# Fitting a minibinder to a bacterial phosphatidylethanolamine-binding protein

This site asks a binder to cover exposed aromatic, methionine and proline side chains while also satisfying the charges and backbone groups around them. It is built mostly from loops, and belongs to a bacterial phosphatidylethanolamine-binding protein.

Target sequence: MNIVSPAFENEGSIPSRYTCDGENISPELNWSDFPDGTKSFALIADDPDAPMGTWVHWVIYDIPSNLNSLSEGVPSDEILEFGAVHGINDFKDTGYGGPCPPKGIHRYFFKLYALDDMLNLKPGLTKKALLHEIKRHVLAQAQIYGKYSRI

Starting 91-residue minibinder: MSEREEIRRFRRYVKWLVAFFRKALENGIEISEEIIEEFARKEAKESMTGGVDPGDAMLALEILDHIAKHGVTEEQIRRLEELKRRLDKLQ

The binder's first helix lays Trp16, Phe20 and Lys23 across a patch that includes the target's Met52, Trp55 and Phe91. Its second helix brings Ile35 and Phe39 against target Pro102.

Structures and binding changes alike are computed predictions, not measurements. Each variant is made from the best design so far, the reference, and compared with it.

## Helix 1 and the target loops

The first variant carries K23R, and predicted binding improves greatly over the starting design. Like the lysine, Arg23 lies against target Met52 and Trp55 and pairs with Asp90, but its hydrogen bond moves from the target backbone at Thr54 to Met52, which binder Asn27 releases. The broad guanidinium probably suits a spot offering a ring, a carboxylate and backbone carbonyls together. This becomes the reference.

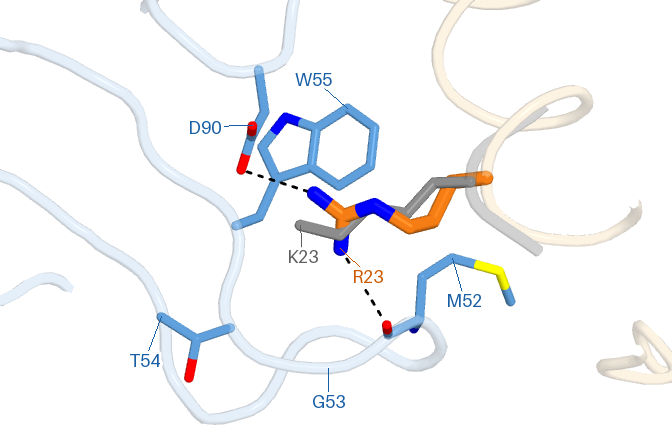
K23R beside target Met52, Trp55 and Asp90, with the old side chain gray, the new one orange and target residues blue. These views use one predicted model apiece and draw its polar contacts as dashes; a bond that most other predictions lack is treated as absent in the text.

The Y13V and W16Y variant should bind more tightly than the reference. Tyr16 keeps the tryptophan's contacts with target Cys20, Phe91 and Cys100, and adds hydrogen bonds to Asn24 and the Gly98 backbone. Val13 grazes target Arg150, whereas Tyr13 had no steady partner. Binder Arg12 also reaches the target backbone at Cys20 and Gly22, so the smaller side chains may let the helix settle better. Both mutations are carried forward.

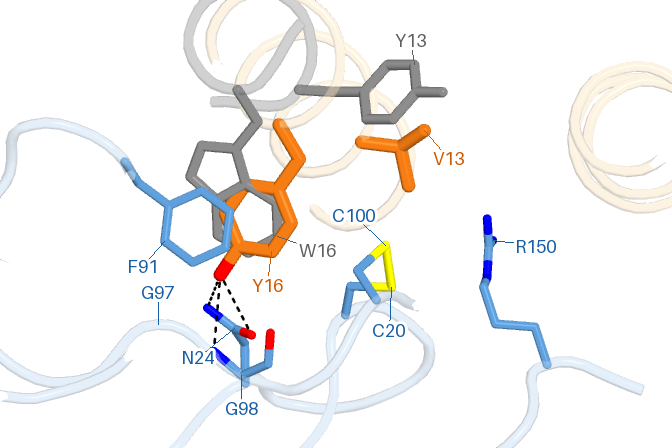
W16Y and Y13V among target Cys20, Asn24, Phe91, Gly98, Cys100 and Arg150.

## The aromatic patch and its neighbouring prolines

Combining A19G and I35F is likely very detrimental to binding. In the reference, Ala19 rests on target Trp55 and Phe91, and Ile35 on Pro102 and Lys103. One mutation removes a methyl and the other adds a ring, but the variant cannot be placed reliably, and their effects cannot be separated here.

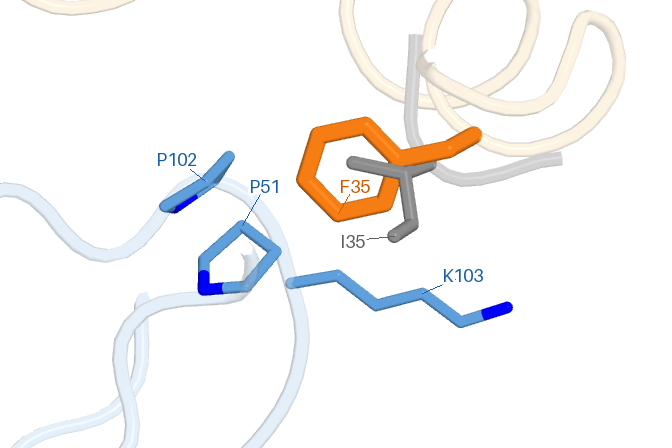
I35F near target Pro51, Pro102 and Lys103.

With A19G, R22S and I29K, the binder is predicted to hold the target far less firmly. Arg22 had no steady partner, while Ile29 touched target Met52 from a binder loop. Again no trustworthy complex emerges, and suspicion falls on the glycine shared with the previous variant.

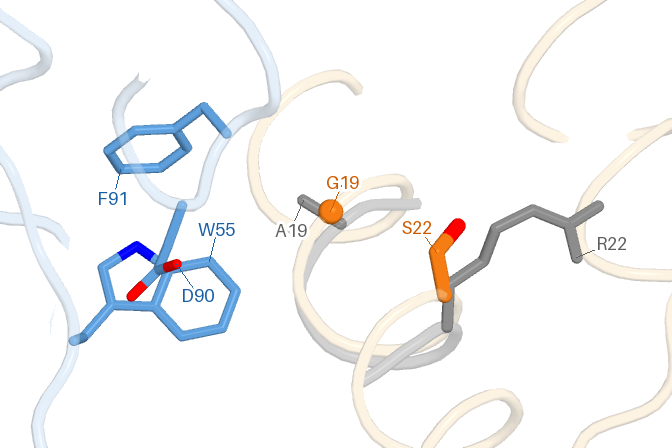
A19G and R22S with target Trp55, Asp90 and Phe91.

With A19G alone, modelled binding weakens sharply. The binder's placement is again uncertain, so this mutation suffices for a loss of that size. Glycine removes the methyl facing target Trp55 and Phe91 and also tends to loosen helices; either could matter. None of these glycine variants is kept.

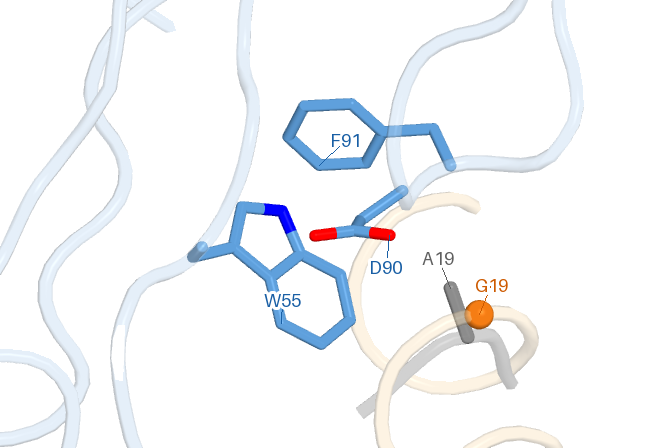
A19G opposite target Trp55, Asp90 and Phe91.

## The polar rim and outlying positions

Next come R12N, K15R and I29K, and predicted binding improves. Asn12 keeps the hydrogen bond to the target's Cys20 backbone but gives up the one to Gly22. Arg15 inherits the salt bridge to target Asp93, and Lys29, like the isoleucine, leans on Met52.

Elsewhere, binder Arg8 meets target Glu23, and Tyr16 gains target Trp55 while losing its Cys20 contact and both hydrogen bonds. These exchanges neither clearly explain the gain nor single out a mutation. All three enter the reference.

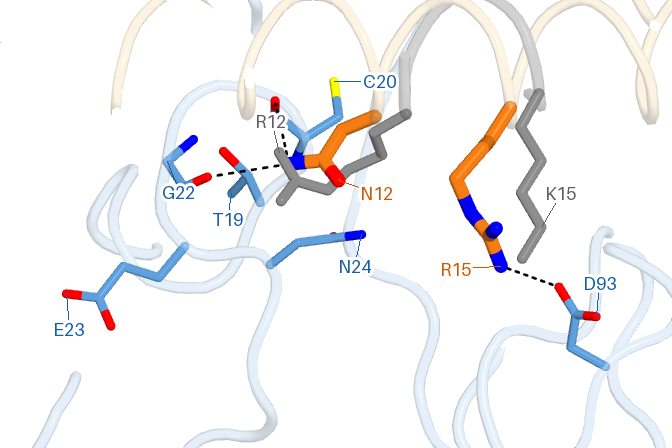
R12N and K15R near target Cys20, Gly22, Asn24 and Asp93.

The I7T and G55E variant should bind less tightly than the reference, and is dropped. Neither binder position touches the target steadily, before or after. Asn12 loses its hydrogen bond to target Cys20, suggesting an indirect effect whose origin the contacts do not reveal.

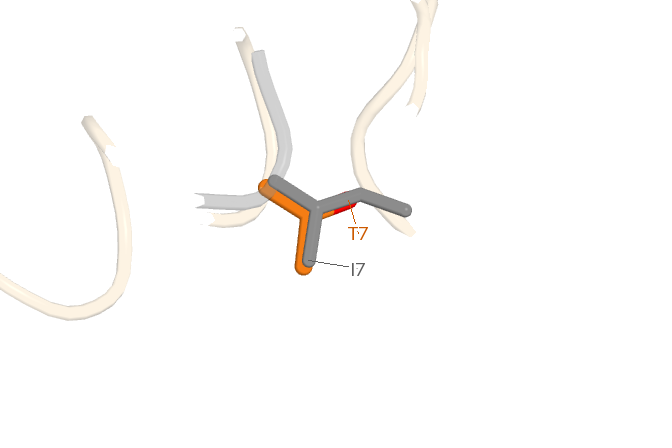
I7T, with no target residue close enough to be drawn.

## The hydrophobic centre and helix 2

Together, A19G, R22S and K45R are likely detrimental to binding. Positions 22 and 45 make no lasting target contact in either form. Gly19 only brushes target Trp55 and Asp90, where alanine sat against Trp55 and Phe91. A new salt bridge from binder Glu26 to target Lys92 apparently cannot compensate.

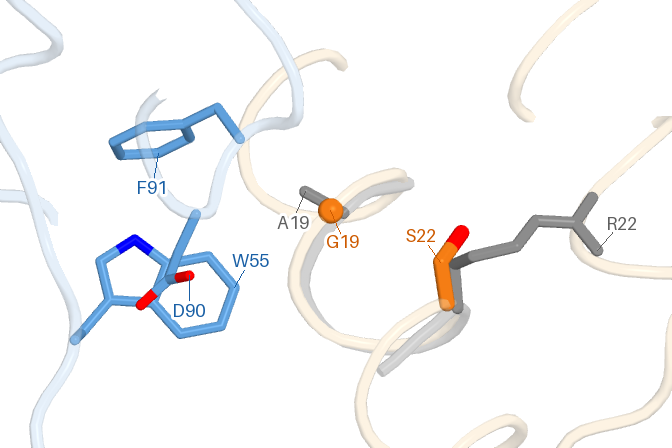
A19G and R22S shown with target Trp55, Asp90 and Phe91.

With Y16F, A19D and I35L, the binder is expected to grip far less firmly, and no reliable complex is found. Tyr16 loses its hydroxyl, and the branching changes at position 35, which contacted target Pro51 and Pro102. A carboxylate replacing the methyl against target Trp55 and Phe91 looks the costliest change, although it is not isolated.

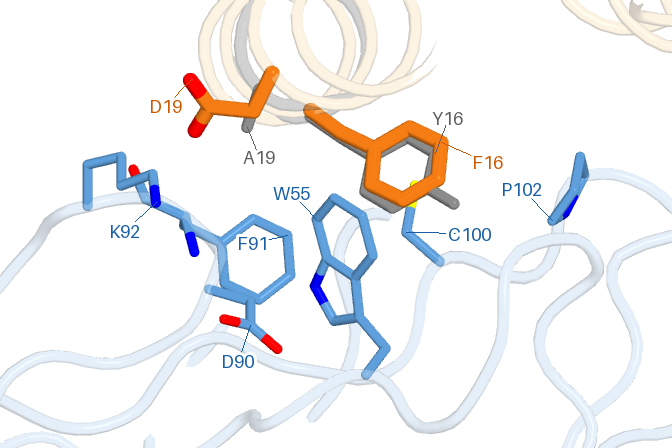
Y16F and A19D near target Trp55, Asp90, Phe91 and Cys100.

With I35F and G55E, computed binding weakens greatly. Ile35 spanned target Pro51 and Pro102, whereas Phe35 lies on Pro102 and Lys103, and that lysine switches its salt bridge from binder Glu34 to Glu38. The ring may fit the two prolines poorly. Glu55 makes no steady contact, but it appeared in an earlier weakened variant and could contribute.

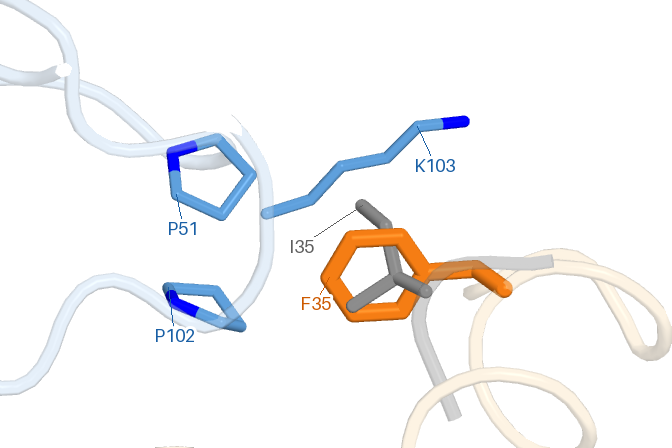
I35F alongside target Pro51, Pro102 and Lys103.

A19G now returns alone, on the updated reference, and predicted binding deteriorates. The loss is smaller than in its earlier solo test, and the complex is interpretable: Gly19 loses target Phe91 and scarcely reaches Trp55. This supports a packing role for the alanine methyl.

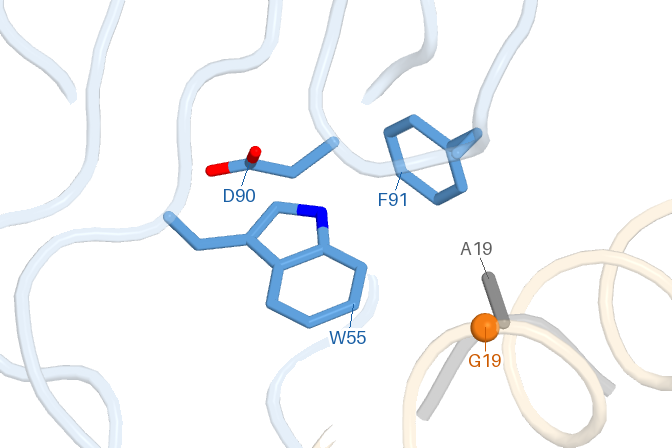
A19G beside target Trp55, Asp90 and Phe91.

The A19G and E43H variant should bind far less tightly than the reference. Gly19 again gives up most of the aromatic contact, and His43 loses the salt bridge that Glu43 made with target Arg150. Since the drop exceeds that for A19G alone on this reference, the charge pair probably helps. The reference stands.

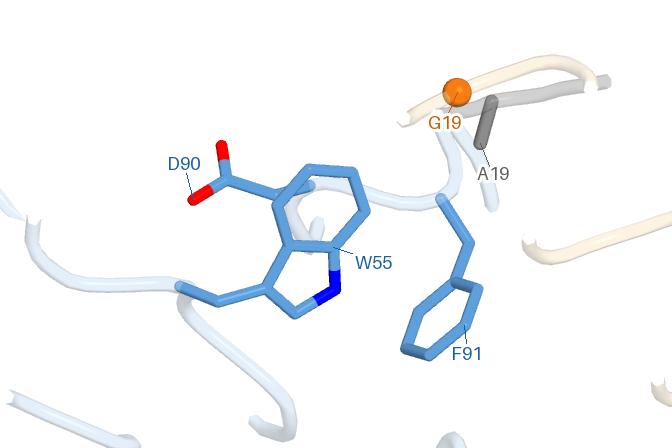
A19G and the target's Trp55, Asp90 and Phe91.

## The flanks and contact faces of the helices

R22S is likely about neutral for binding. Neither arginine nor serine engages the target steadily here, which suggests this mutation was a passenger when it accompanied A19G. The reference retains Arg22.

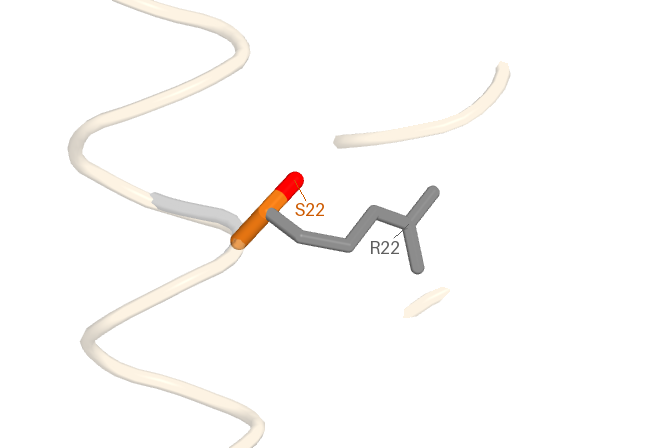
R22S, with no target residue near enough to show.

With R15F, F20Q and I35M, the binder is predicted to hold much less firmly, and its position becomes uncertain. Phenylalanine cannot replace the salt bridge from Arg15 to target Asp93. Glutamine puts an amide where Phe20 covered target Pro51, Met52 and Trp55, and methionine offers the prolines a more flexible partner than Ile35. Any of these could contribute.

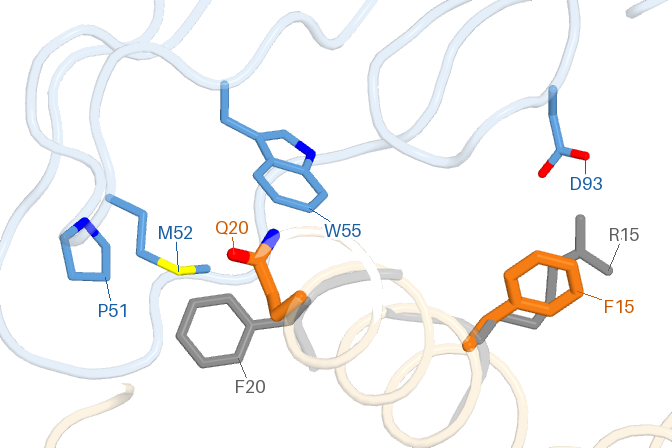
R15F and F20Q laid onto the earlier design's pose, with target Pro51, Met52, Trp55 and Asp93.

With Y16Q, F20Y and K42L, modelled binding falls steeply, leaving no dependable structure to inspect. The ring that met target Trp55, Phe91 and Cys100 is gone, and position 20 brings a hydroxyl to a nonpolar patch. Leucine also lacks the amine with which Lys42 could hydrogen bond to the target's Arg150 backbone. The individual costs remain unresolved.

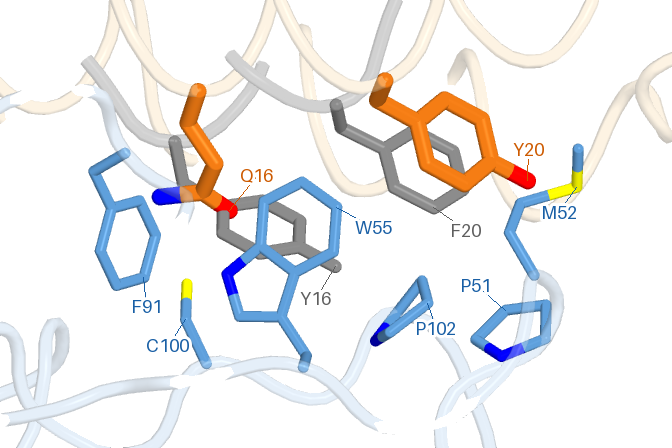
Y16Q and F20Y among target Pro51, Met52, Trp55, Phe91, Cys100 and Pro102.

For A19M with E34Y, predicted binding deteriorates severely, with no convincing placement of the binder. Methionine may be too large for the space alanine fills against target Trp55 and Phe91, while tyrosine cannot reproduce the salt bridge from Glu34 to target Lys103. Either or both could be responsible.

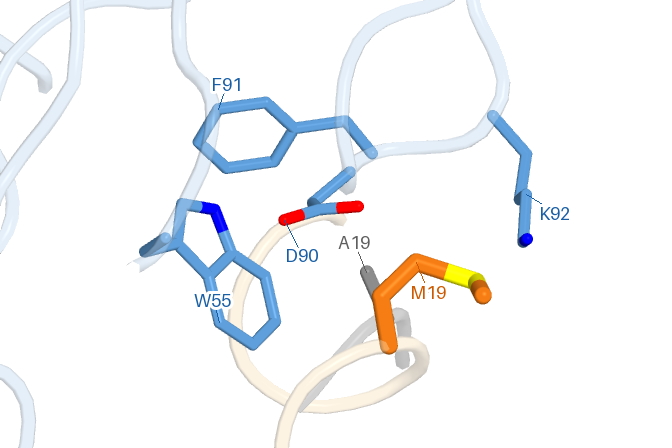
A19M near target Trp55, Asp90, Phe91 and Lys92.

The V13Y variant, which restores the starting residue, should bind less tightly than the reference. Both side chains only skim target Cys100 and Arg150, with valine also grazing Cys20. However, binder Ile35 loses target Pro102, and Glu43 loses its salt bridge to Arg150. The larger ring may disturb the seating of helix 2, and valine stays.

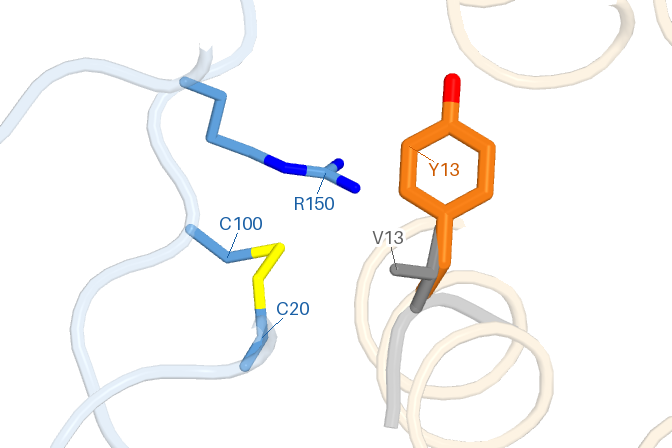
V13Y beside target Cys20, Cys100 and Arg150.

## The whole interface

The best design carries R12N, Y13V, K15R, W16Y, K23R and I29K. It has a confidently modelled interface and is predicted to bind far better than the start.

Its sequence: MSEREEIRRFRNVVRYLVAFFRRALENGKEISEEIIEEFARKEAKESMTGGVDPGDAMLALEILDHIAKHGVTEEQIRRLEELKRRLDKLQ

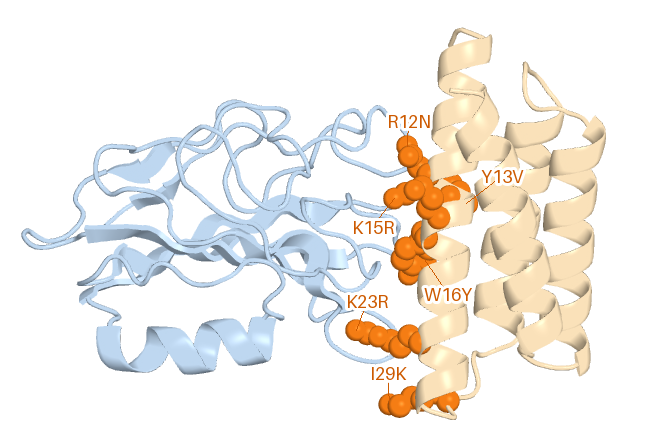
The final complex, with the target pale blue, the binder pale orange and side chains that differ from the start as orange spheres.

The predictions favor a closely fitted hydrophobic centre, with binder Tyr16, Ala19 and Phe20 around target Trp55, and Ile35 spanning Pro51 and Pro102. The clearest individual preferences are alanine over glycine at 19, valine over tyrosine at 13, and arginine over lysine at 23, beside target Trp55 and Asp90.

Around that centre, the favored design pairs binder Arg15, Glu34 and Glu43 with target Asp93, Lys103 and Arg150 respectively, while Asn12 and Lys42 hydrogen bond to the target backbone. Binder position 22 appears to tolerate serine.

The predictions argue most consistently against glycine at 19. On the weaker evidence of combined mutations, they also disfavor charge or bulk at 19, more polar replacements for the rings at 16 and 20, phenylalanine at 35, and removal of the surrounding salt bridges.